Interviewer: The target is a DUF7210 domain-containing protein, with this sequence: MKLKAIKPIYIGGDVVVEGREFETNEQHGRELERKGYAVEVEIMDAAEPAEPAEPVEAVNSDKGKKGKK

The starting antibody Fv, numbered sequentially along its heavy (H:) and light (L:) chains, is: VH: EVQLVESGGGLVQPGGSLRLSCAASEFTVRDYDMSWVRQAPGKGLEWVSVIFRNGIIFYADSVKGRFTISRDNSKNTLYLQMNSLRAEDTGVYYCARIYFQRIDYWGQGTLVTVSS VL: DIQMTQSPSSLSASVGDRVTITCQASQDVFNALNWYQQKPGKAPKLLIFDISKLYTGVPSRFSASGSGTDFTFTISSLQPEDIATYYCHQMFAIAFTFGQGTRLEIK

Modelled complex:
């Protein structure tokens, strides 16, 4: 599930700034959206790309994403 | 083992400036998200600022525009430049290491007193 | 900002008592809820992270539970060395806010 953060959030040892696109599982993504932390990214026409808005894959919300405890 | 040692606190007049240092040992500052947390006398803990590993920085609204967090990887040191100091900035300033959404190590703190 | 409200602000209890402290967040903080102990004149130290996981070396008389916005911290049998102020802390959303603290004293 692809989302855009509407607040700066710290997920699994990674910061996601407001306006940044990220991916997580469906359940976590629906909770983030319902709780007011993110919105689902709609499929849009080919965007003009001036900003590097194209999504970065592989953001997940659990710890252990790359870290150690 | 892991140690964080703050320095640079002291007595300063309102409108003055101080730079706090936090020397780290047994880990590399660049590899961790790092934060400053302060505590006014007799009061609770207040988050001040964070610098993430990727260089993204945030400040508490109360210090935004006056304080600057930074790090010097060659000295393995975290800094807090404090400008335009106010009486309400008085307190103990702690250096903090963040690991996976928790602060796992704290420094001993350095006292900043802002008083006429 | 997410507000963190602890109750009570202070309490006194006897050695051997069960002590309970609550923490309420103004928004869901998921599992990014930690508990710190600060003894007088000392820096805080981590006791519990991810709501309920004990940090290394923390005695088993400390425990915590909760979910979403409502969290509880417990000392099962109070010891004299547990005199401290206890803080909940959320690290899900910036700013990373603390509860106001609960000062615990021994009768």
């Amino acid at each position: 599930m692809k989302l855009k953060a509407i607040k700066p959030i710290y997920i699994g040892g990674d910061v996601v700034v407001e306006g940044r696109e990220f991916e997580t599982n469906e359940q976590h993504g629906r909770e983030l959206e319902r709780k007011g932390y993110a919105v689902e990214v709609e499929i849009m026409d080919a965007a003009e790309p001036a900003e590097p808005a194209e999504p970065v894959e592989a953001v997940n919300s659990d710890k252990g994403k790359k870290g150690k405890k | 083992e892991v140690q964080l040692v703050e320095s640079g606190g002291g007595l300063v007049q309102p409108g003055g400036s101080l730079r706090l240092s936090c020397a780290a040992s047994e880990f590399t500052v660049r590899d961790y998200d790092m934060s400053w947390v302060r505590q006014a006398p007799g009061k609770g803990l207040e988050w001040v600022s964070v610098i993430f590993r990727n260089g993204i920085i945030f400040y508490a609204d109360s210090v935004k525009g006056r304080f600057t967090i930074s790090r010097d990887n060659s000295k393995n040191t975290l800094y807090l430049q404090m400008n335009s100091l106010r009486a309400e900035d008085t307190g103990v300033y702690y250096c903090a290491r963040i690991y996976f959404q928790r602060i796992d190590y704290w420094g001993q703190g350095t006292l900043v007193t802002v008083s006429s | 900002d997410i507000q963190m409200t602890q109750s009570p602000s202070s309490l006194s209890a006897s050695v051997g008592d069960r002590v309970t402290i609550t923490c309420q967040a103004s928004q869901d903080v998921f599992n990014a809820l930690n508990w710190y102990q600060q003894k007088p004149g000392k820096a805080p130290k981590l006791l519990i992270f991810d709501i309920s996981k004990l940090y290394t070396g923390v005695p088993s008389r400390f425990s915590a539970s909760g979910s979403g916005t409502d969290f509880t911290f417990t000392i099962s049998s109070l010891q004299p060395e547990d005199i401290a102020t206890y803080y909940c802390h959320q690290m899900f959303a910036i700013a990373f806010t603390f509860g106001q603290g609960t000062r615990l004293e021994i009768k």

Designer: All structures and changes in binding here are computed, not measured.

Interviewer: The first trial is F to W at position H:52, where the phenylalanine packs on the target's Y10 and V15. Should this variant bind worse than the start, our baseline?

Designer: Yes, it is predicted to bind far worse, and no reliable pose emerges. Tryptophan may be too bulky for the space beside Y10 and V15.

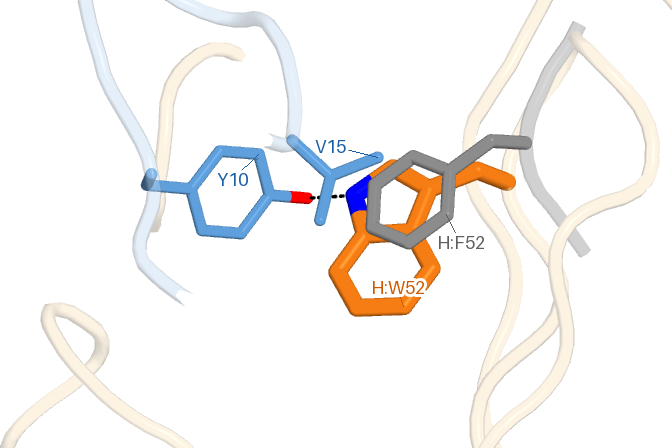
F to W at H:52 beside Y10 and V15, with the old side chain gray, the new one orange and target residues blue. Each close-up shows one of several predicted models, with close polar atoms joined by dashes; a bond that most other predictions lack is treated as absent in the text.

Interviewer: Next come R to N at position H:53 and D to L at position L:28. The arginine hydrogen-bonds to the target's G13 backbone and forms a salt bridge with D14. The aspartate packs and pairs with K35, while its backbone bonds to Y37. Do these mutations damage the interface?

Designer: Yes, predicted binding suffers badly, and the model cannot settle on a pose. Both salt bridges lose their binder charge, a plausible cause, though their shares can't be separated.

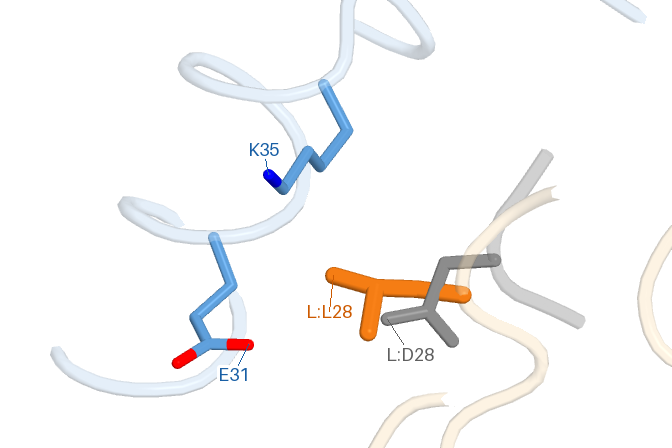
D to L at L:28, with the target's E31 and K35.

Interviewer: Does F to Y at position H:52, with F to K at position L:96, reduce the hold? Both phenylalanines rest against the target's Y10, and H:F52 also meets V15.

Designer: Yes, the predicted hold is greatly reduced, again without a trustworthy pose. A hydroxyl and a charge may be unwelcome in the nonpolar surroundings of Y10, and either could be responsible.

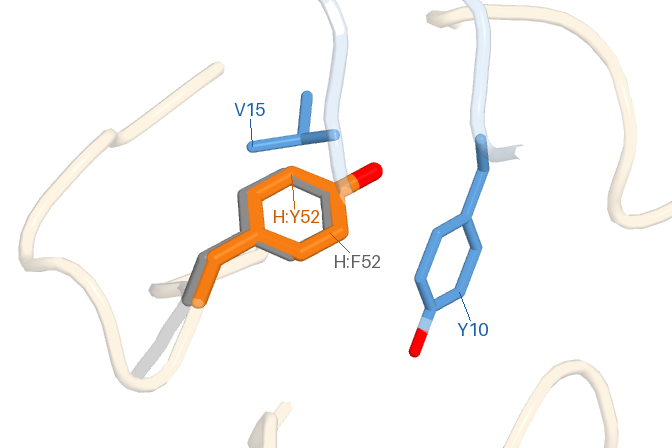
F to Y at H:52, laid onto the earlier pose beside the target's Y10 and V15.

Interviewer: Take D to M at position L:28 alone, replacing the partner of the target's K35. Should it bind worse than the baseline?

Designer: Yes, it is expected to bind worse. Methionine keeps the packing on K35 and the backbone bond to Y37, but the salt bridge goes, and L:F92 loses the target's I11. The negative charge seems to supply something packing cannot.

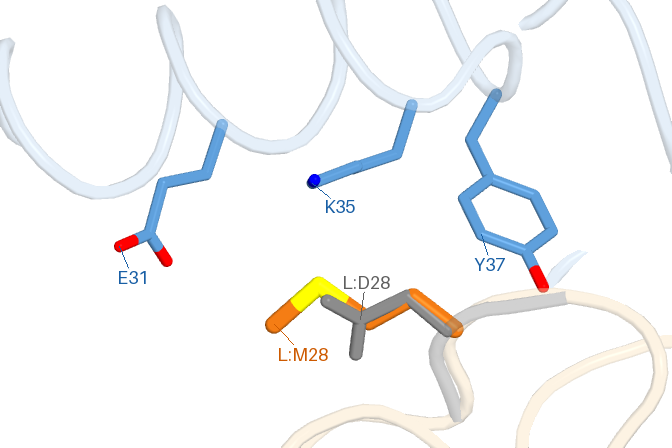
D to M at L:28, with the target's E31, K35 and Y37.

Interviewer: Does Y to I at position H:99 damage the interface? That tyrosine has no lasting contact with the target.

Designer: No, predicted binding holds about level, so the baseline stays. The pose shifts, but isoleucine finds no steady partner either, suggesting this side chain contributes little.

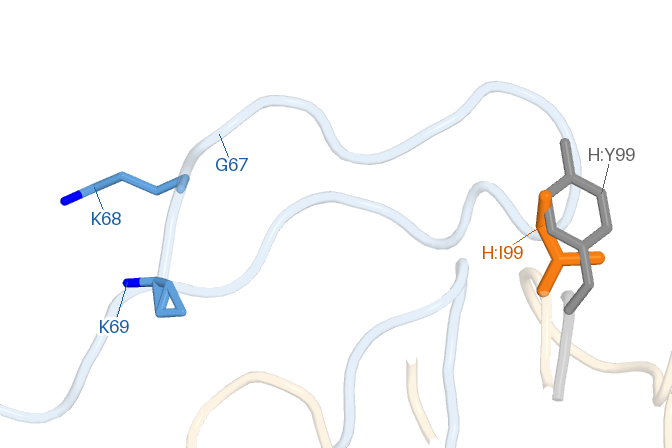
Y to I at H:99, with the target's G67, K68 and K69.

Interviewer: Now Q to W at position L:27 and A to W at position L:93. The glutamine hydrogen-bonds to the target's K7, and the alanine only grazes P8, I9 and Y37. Is the hold reduced?

Designer: Yes, the modelled hold is weaker. Both tryptophans pack on K7 and Y37, and L:W93 also on I9. However, the K7 hydrogen bond disappears, the pose moves and L:F92 leaves Y37. Two large rings may crowd this patch.

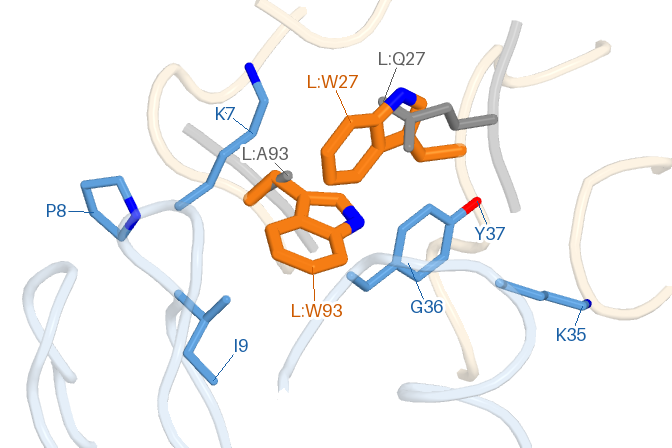
Q to W at L:27 and A to W at L:93, around the target's K7, P8, I9 and Y37.

Interviewer: Consider I to R at position H:98 with Y to G at position H:99. The isoleucine packs on the target's Y10, while the tyrosine has no steady partner. Should this bind worse?

Designer: Yes, far worse in the prediction, with no dependable pose. Arginine puts a charge beside Y10 and glycine may loosen the loop, but neither effect is isolated.

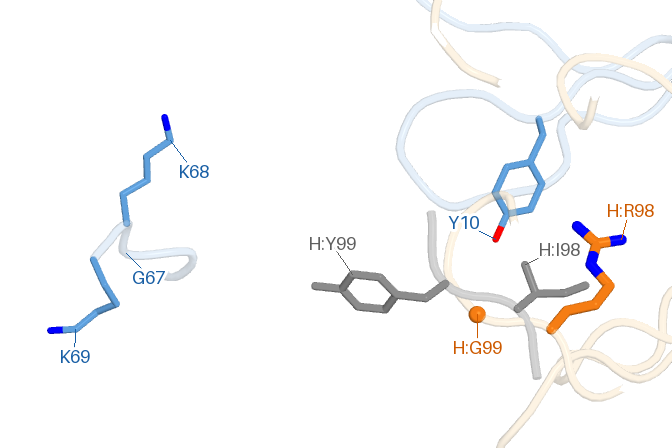
I to R at H:98 and Y to G at H:99, with the target's Y10 and G67 to K69.

Interviewer: Does Y to R at position H:99, with F to G at position H:100, harm the interface? Only the phenylalanine has a steady contact, against the target's G12.

Designer: No, binding is predicted to stay about the same, and the baseline is unchanged. The arginine finds no regular partner, while the glycine backbone hydrogen-bonds to Y10. In the shifted pose, L:F30 gains K35 and L:F92 loses I11. These exchanges may roughly cancel.

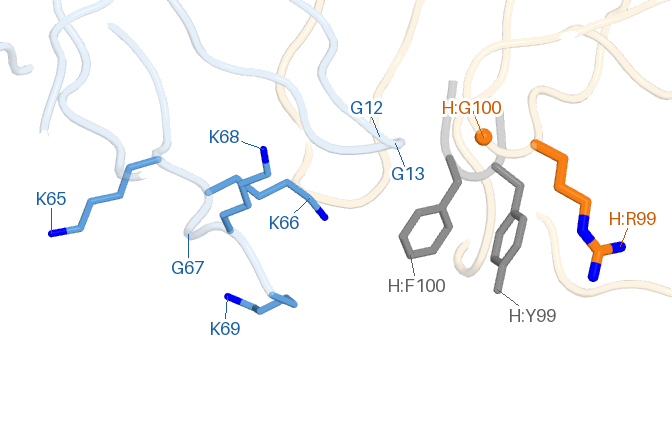
Y to R at H:99 and F to G at H:100, with the target's G12, G13 and K65 to K69.

Interviewer: Next are A to S at position L:93 and I to V at position L:94. The alanine brushes the target's P8, I9 and Y37, and the isoleucine packs on P8 with a backbone-to-backbone hydrogen bond. Does the hold weaken?

Designer: No, the predicted hold becomes firmer, and this is the new baseline. Serine hydrogen-bonds to the P8 backbone, and valine keeps both of isoleucine's interactions. The pose adjusts, bringing L:I2 onto Y37, although H:I98 loses Y10, H:Q101 loses its bond to the Y10 backbone and L:F30 loses H28. A better fit around P8 may outweigh those losses, with the credit belonging to the pair.

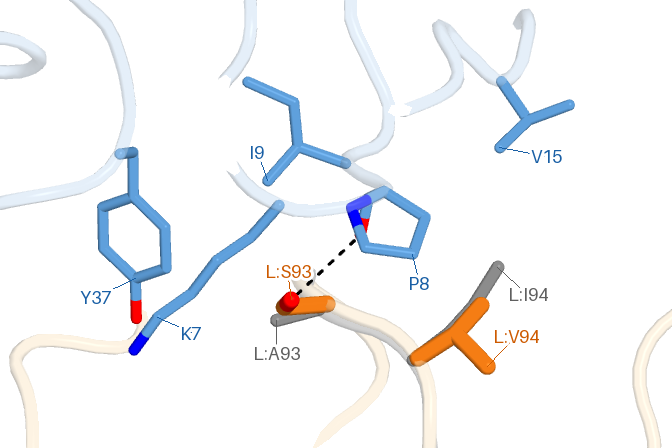
A to S at L:93 and I to V at L:94, around the target's K7, P8, I9 and Y37.

Interviewer: Should S to D at position L:93, replacing that serine bonded to the target's P8 backbone, bind worse than the new baseline?

Designer: Yes, it is predicted to be far worse. That is despite a salt bridge to K7 and added Y10 contacts from H:I98, H:F100 and H:Q101. The serine's bond is gone and L:I2 leaves Y37, but the contacts don't explain so large a drop. Partly burying a charge here may be costly.

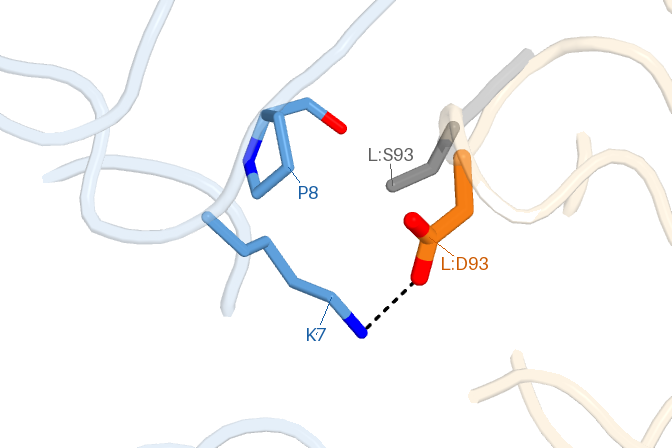
S to D at L:93, with the target's K7 and P8.

Interviewer: Do F to L at position H:52 and I to L at position H:56 damage the interface? The phenylalanine sits on the target's Y10 and V15, and the isoleucine on V17.

Designer: Yes, binding likely suffers in the model. H:L52 leaves Y10 for G13, D14 and V15, and H:L56 only skims D14 and V15. As the pose shifts, H:D33 and H:N54 bond to the G13 backbone, but H:R53 loses G13 and D14, and H:F58 loses P8. The original shapes probably help keep this loop in register.

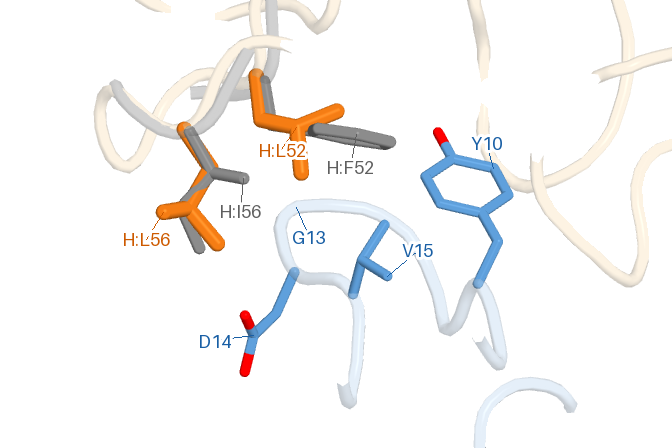
F to L at H:52 and I to L at H:56, with the target's Y10, G13, D14 and V15.

Interviewer: Does F to A at position L:92 loosen the hold? The ring packs on the target's I9, L32 and Y37, and its backbone bonds to that of Y10.

Designer: Yes, the computed hold is reduced. Alanine keeps the backbone bond and touches Y37, but cannot reach I9 or L32. L:V94 also loses its bond to P8, and L:I2 leaves Y37. Extra heavy-chain contacts with Y10 apparently cannot replace a ring filling that hydrophobic patch.

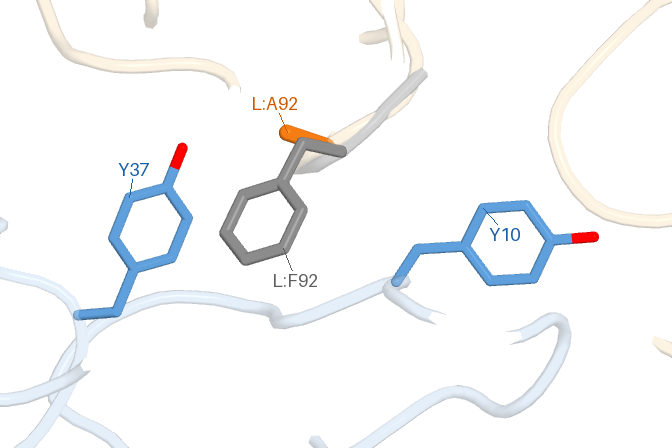
F to A at L:92, with the target's Y10 and Y37.

Interviewer: Take Q to N at position L:27. In the baseline, glutamine hydrogen-bonds to the target's K7 and the K35 backbone, and packs on Y37. Should this bind worse?

Designer: No, it is predicted to bind better and becomes the baseline. Asparagine trades the K7 bond for one to Y37 and keeps the rest. L:F30 regains H28, though L:D28 now lies near the like-charged E31. The shorter amide seems to suit K35 and Y37 better.

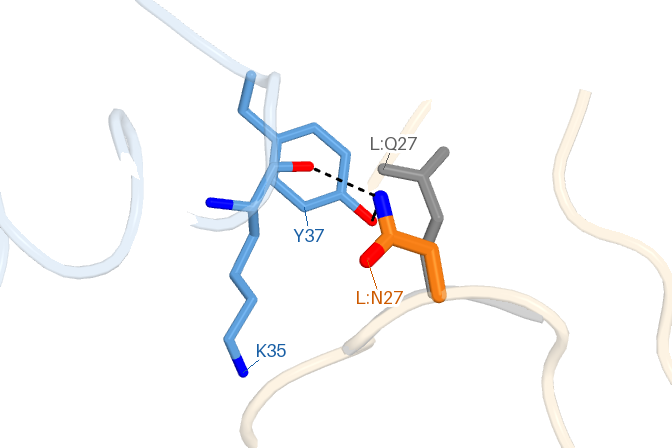
Q to N at L:27, with the target's K35 and Y37.

Interviewer: What about R to Q at position H:53 with F to H at position L:30? The arginine engages the target's G13 and D14, and the phenylalanine lies against H28, E31, L32 and Y37. Is the interface damaged?

Designer: Yes, predicted binding suffers severely, and no convincing pose remains. Glutamine cannot form the salt bridge, and histidine is a smaller, more polar cover for the target's helix. Either loss could account for it.

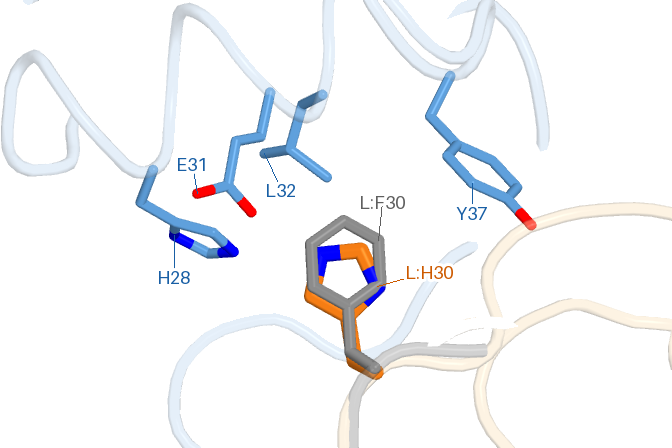
F to H at L:30, laid onto the earlier pose beside the target's H28, E31, L32 and Y37.

Interviewer: Does I to W at position H:56, with S to M at position L:93, reduce the hold? The isoleucine touches the target's V17, and the serine bonds to the P8 backbone.

Designer: No, the hold is predicted to become firmer, and both are kept. Tryptophan covers V15 and V17, methionine packs on K7, I9 and Y37, and the shifted pose lets H:N54 bond to the V15 backbone. Broader nonpolar packing probably outweighs the lost serine bond, though neither mutation is tried alone.

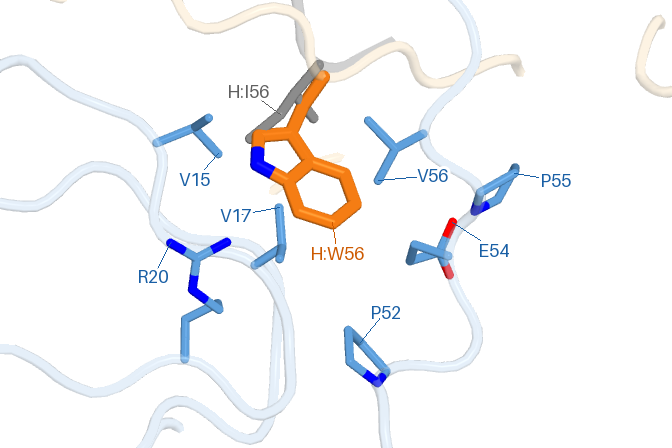
I to W at H:56, with target residues including V15, V17 and R20.

Interviewer: Which design is best overall?

Designer: The one carrying H:W56, L:N27, L:M93 and L:V94. It has a confidently modelled interface and is predicted to bind far better than the start. Its sequence is: VH: EVQLVESGGGLVQPGGSLRLSCAASEFTVRDYDMSWVRQAPGKGLEWVSVIFRNGWIFYADSVKGRFTISRDNSKNTLYLQMNSLRAEDTGVYYCARIYFQRIDYWGQGTLVTVSS VL: DIQMTQSPSSLSASVGDRVTITCQASNDVFNALNWYQQKPGKAPKLLIFDISKLYTGVPSRFSASGSGTDFTFTISSLQPEDIATYYCHQMFMVAFTFGQGTRLEIK

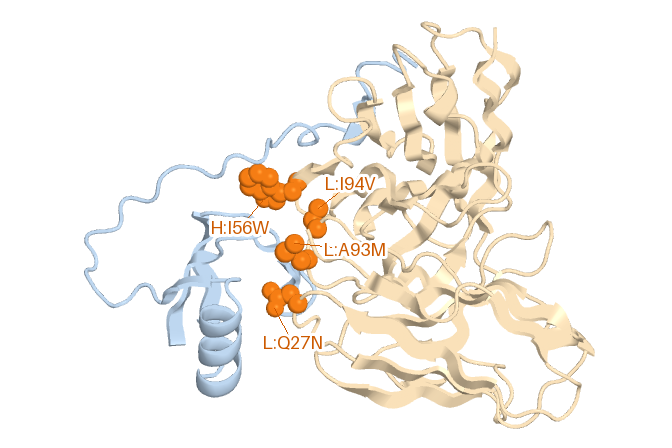
The final complex, with the target pale blue, the binder pale orange and side chains that differ from the start as orange spheres.

Interviewer: What does this target want from a binder?

Designer: The predictions favor surrounding the target's Y10 with H:F52, L:F96 and H:Q101, plus a hydrogen bond from H:D33, while the backbones of L:92 and L:94 pair with Y10 and P8. They favor rings at L:92 and L:30 over the patch around L32 and Y37, and at H:56 and H:58 over P8, V15 and V17. Charges appear useful at H:R53, facing D14, and L:D28, facing K35. A short amide suits L:27 and an uncharged serine or methionine suits L:93, while H:99 and H:100 look tolerant.

They argue against enlarging H:F52, shrinking L:F92, removing either salt bridge, and putting aspartate at L:93 or tryptophans at both L:27 and L:93. New positive charges beside Y10 also look risky, though that evidence comes only from paired mutations.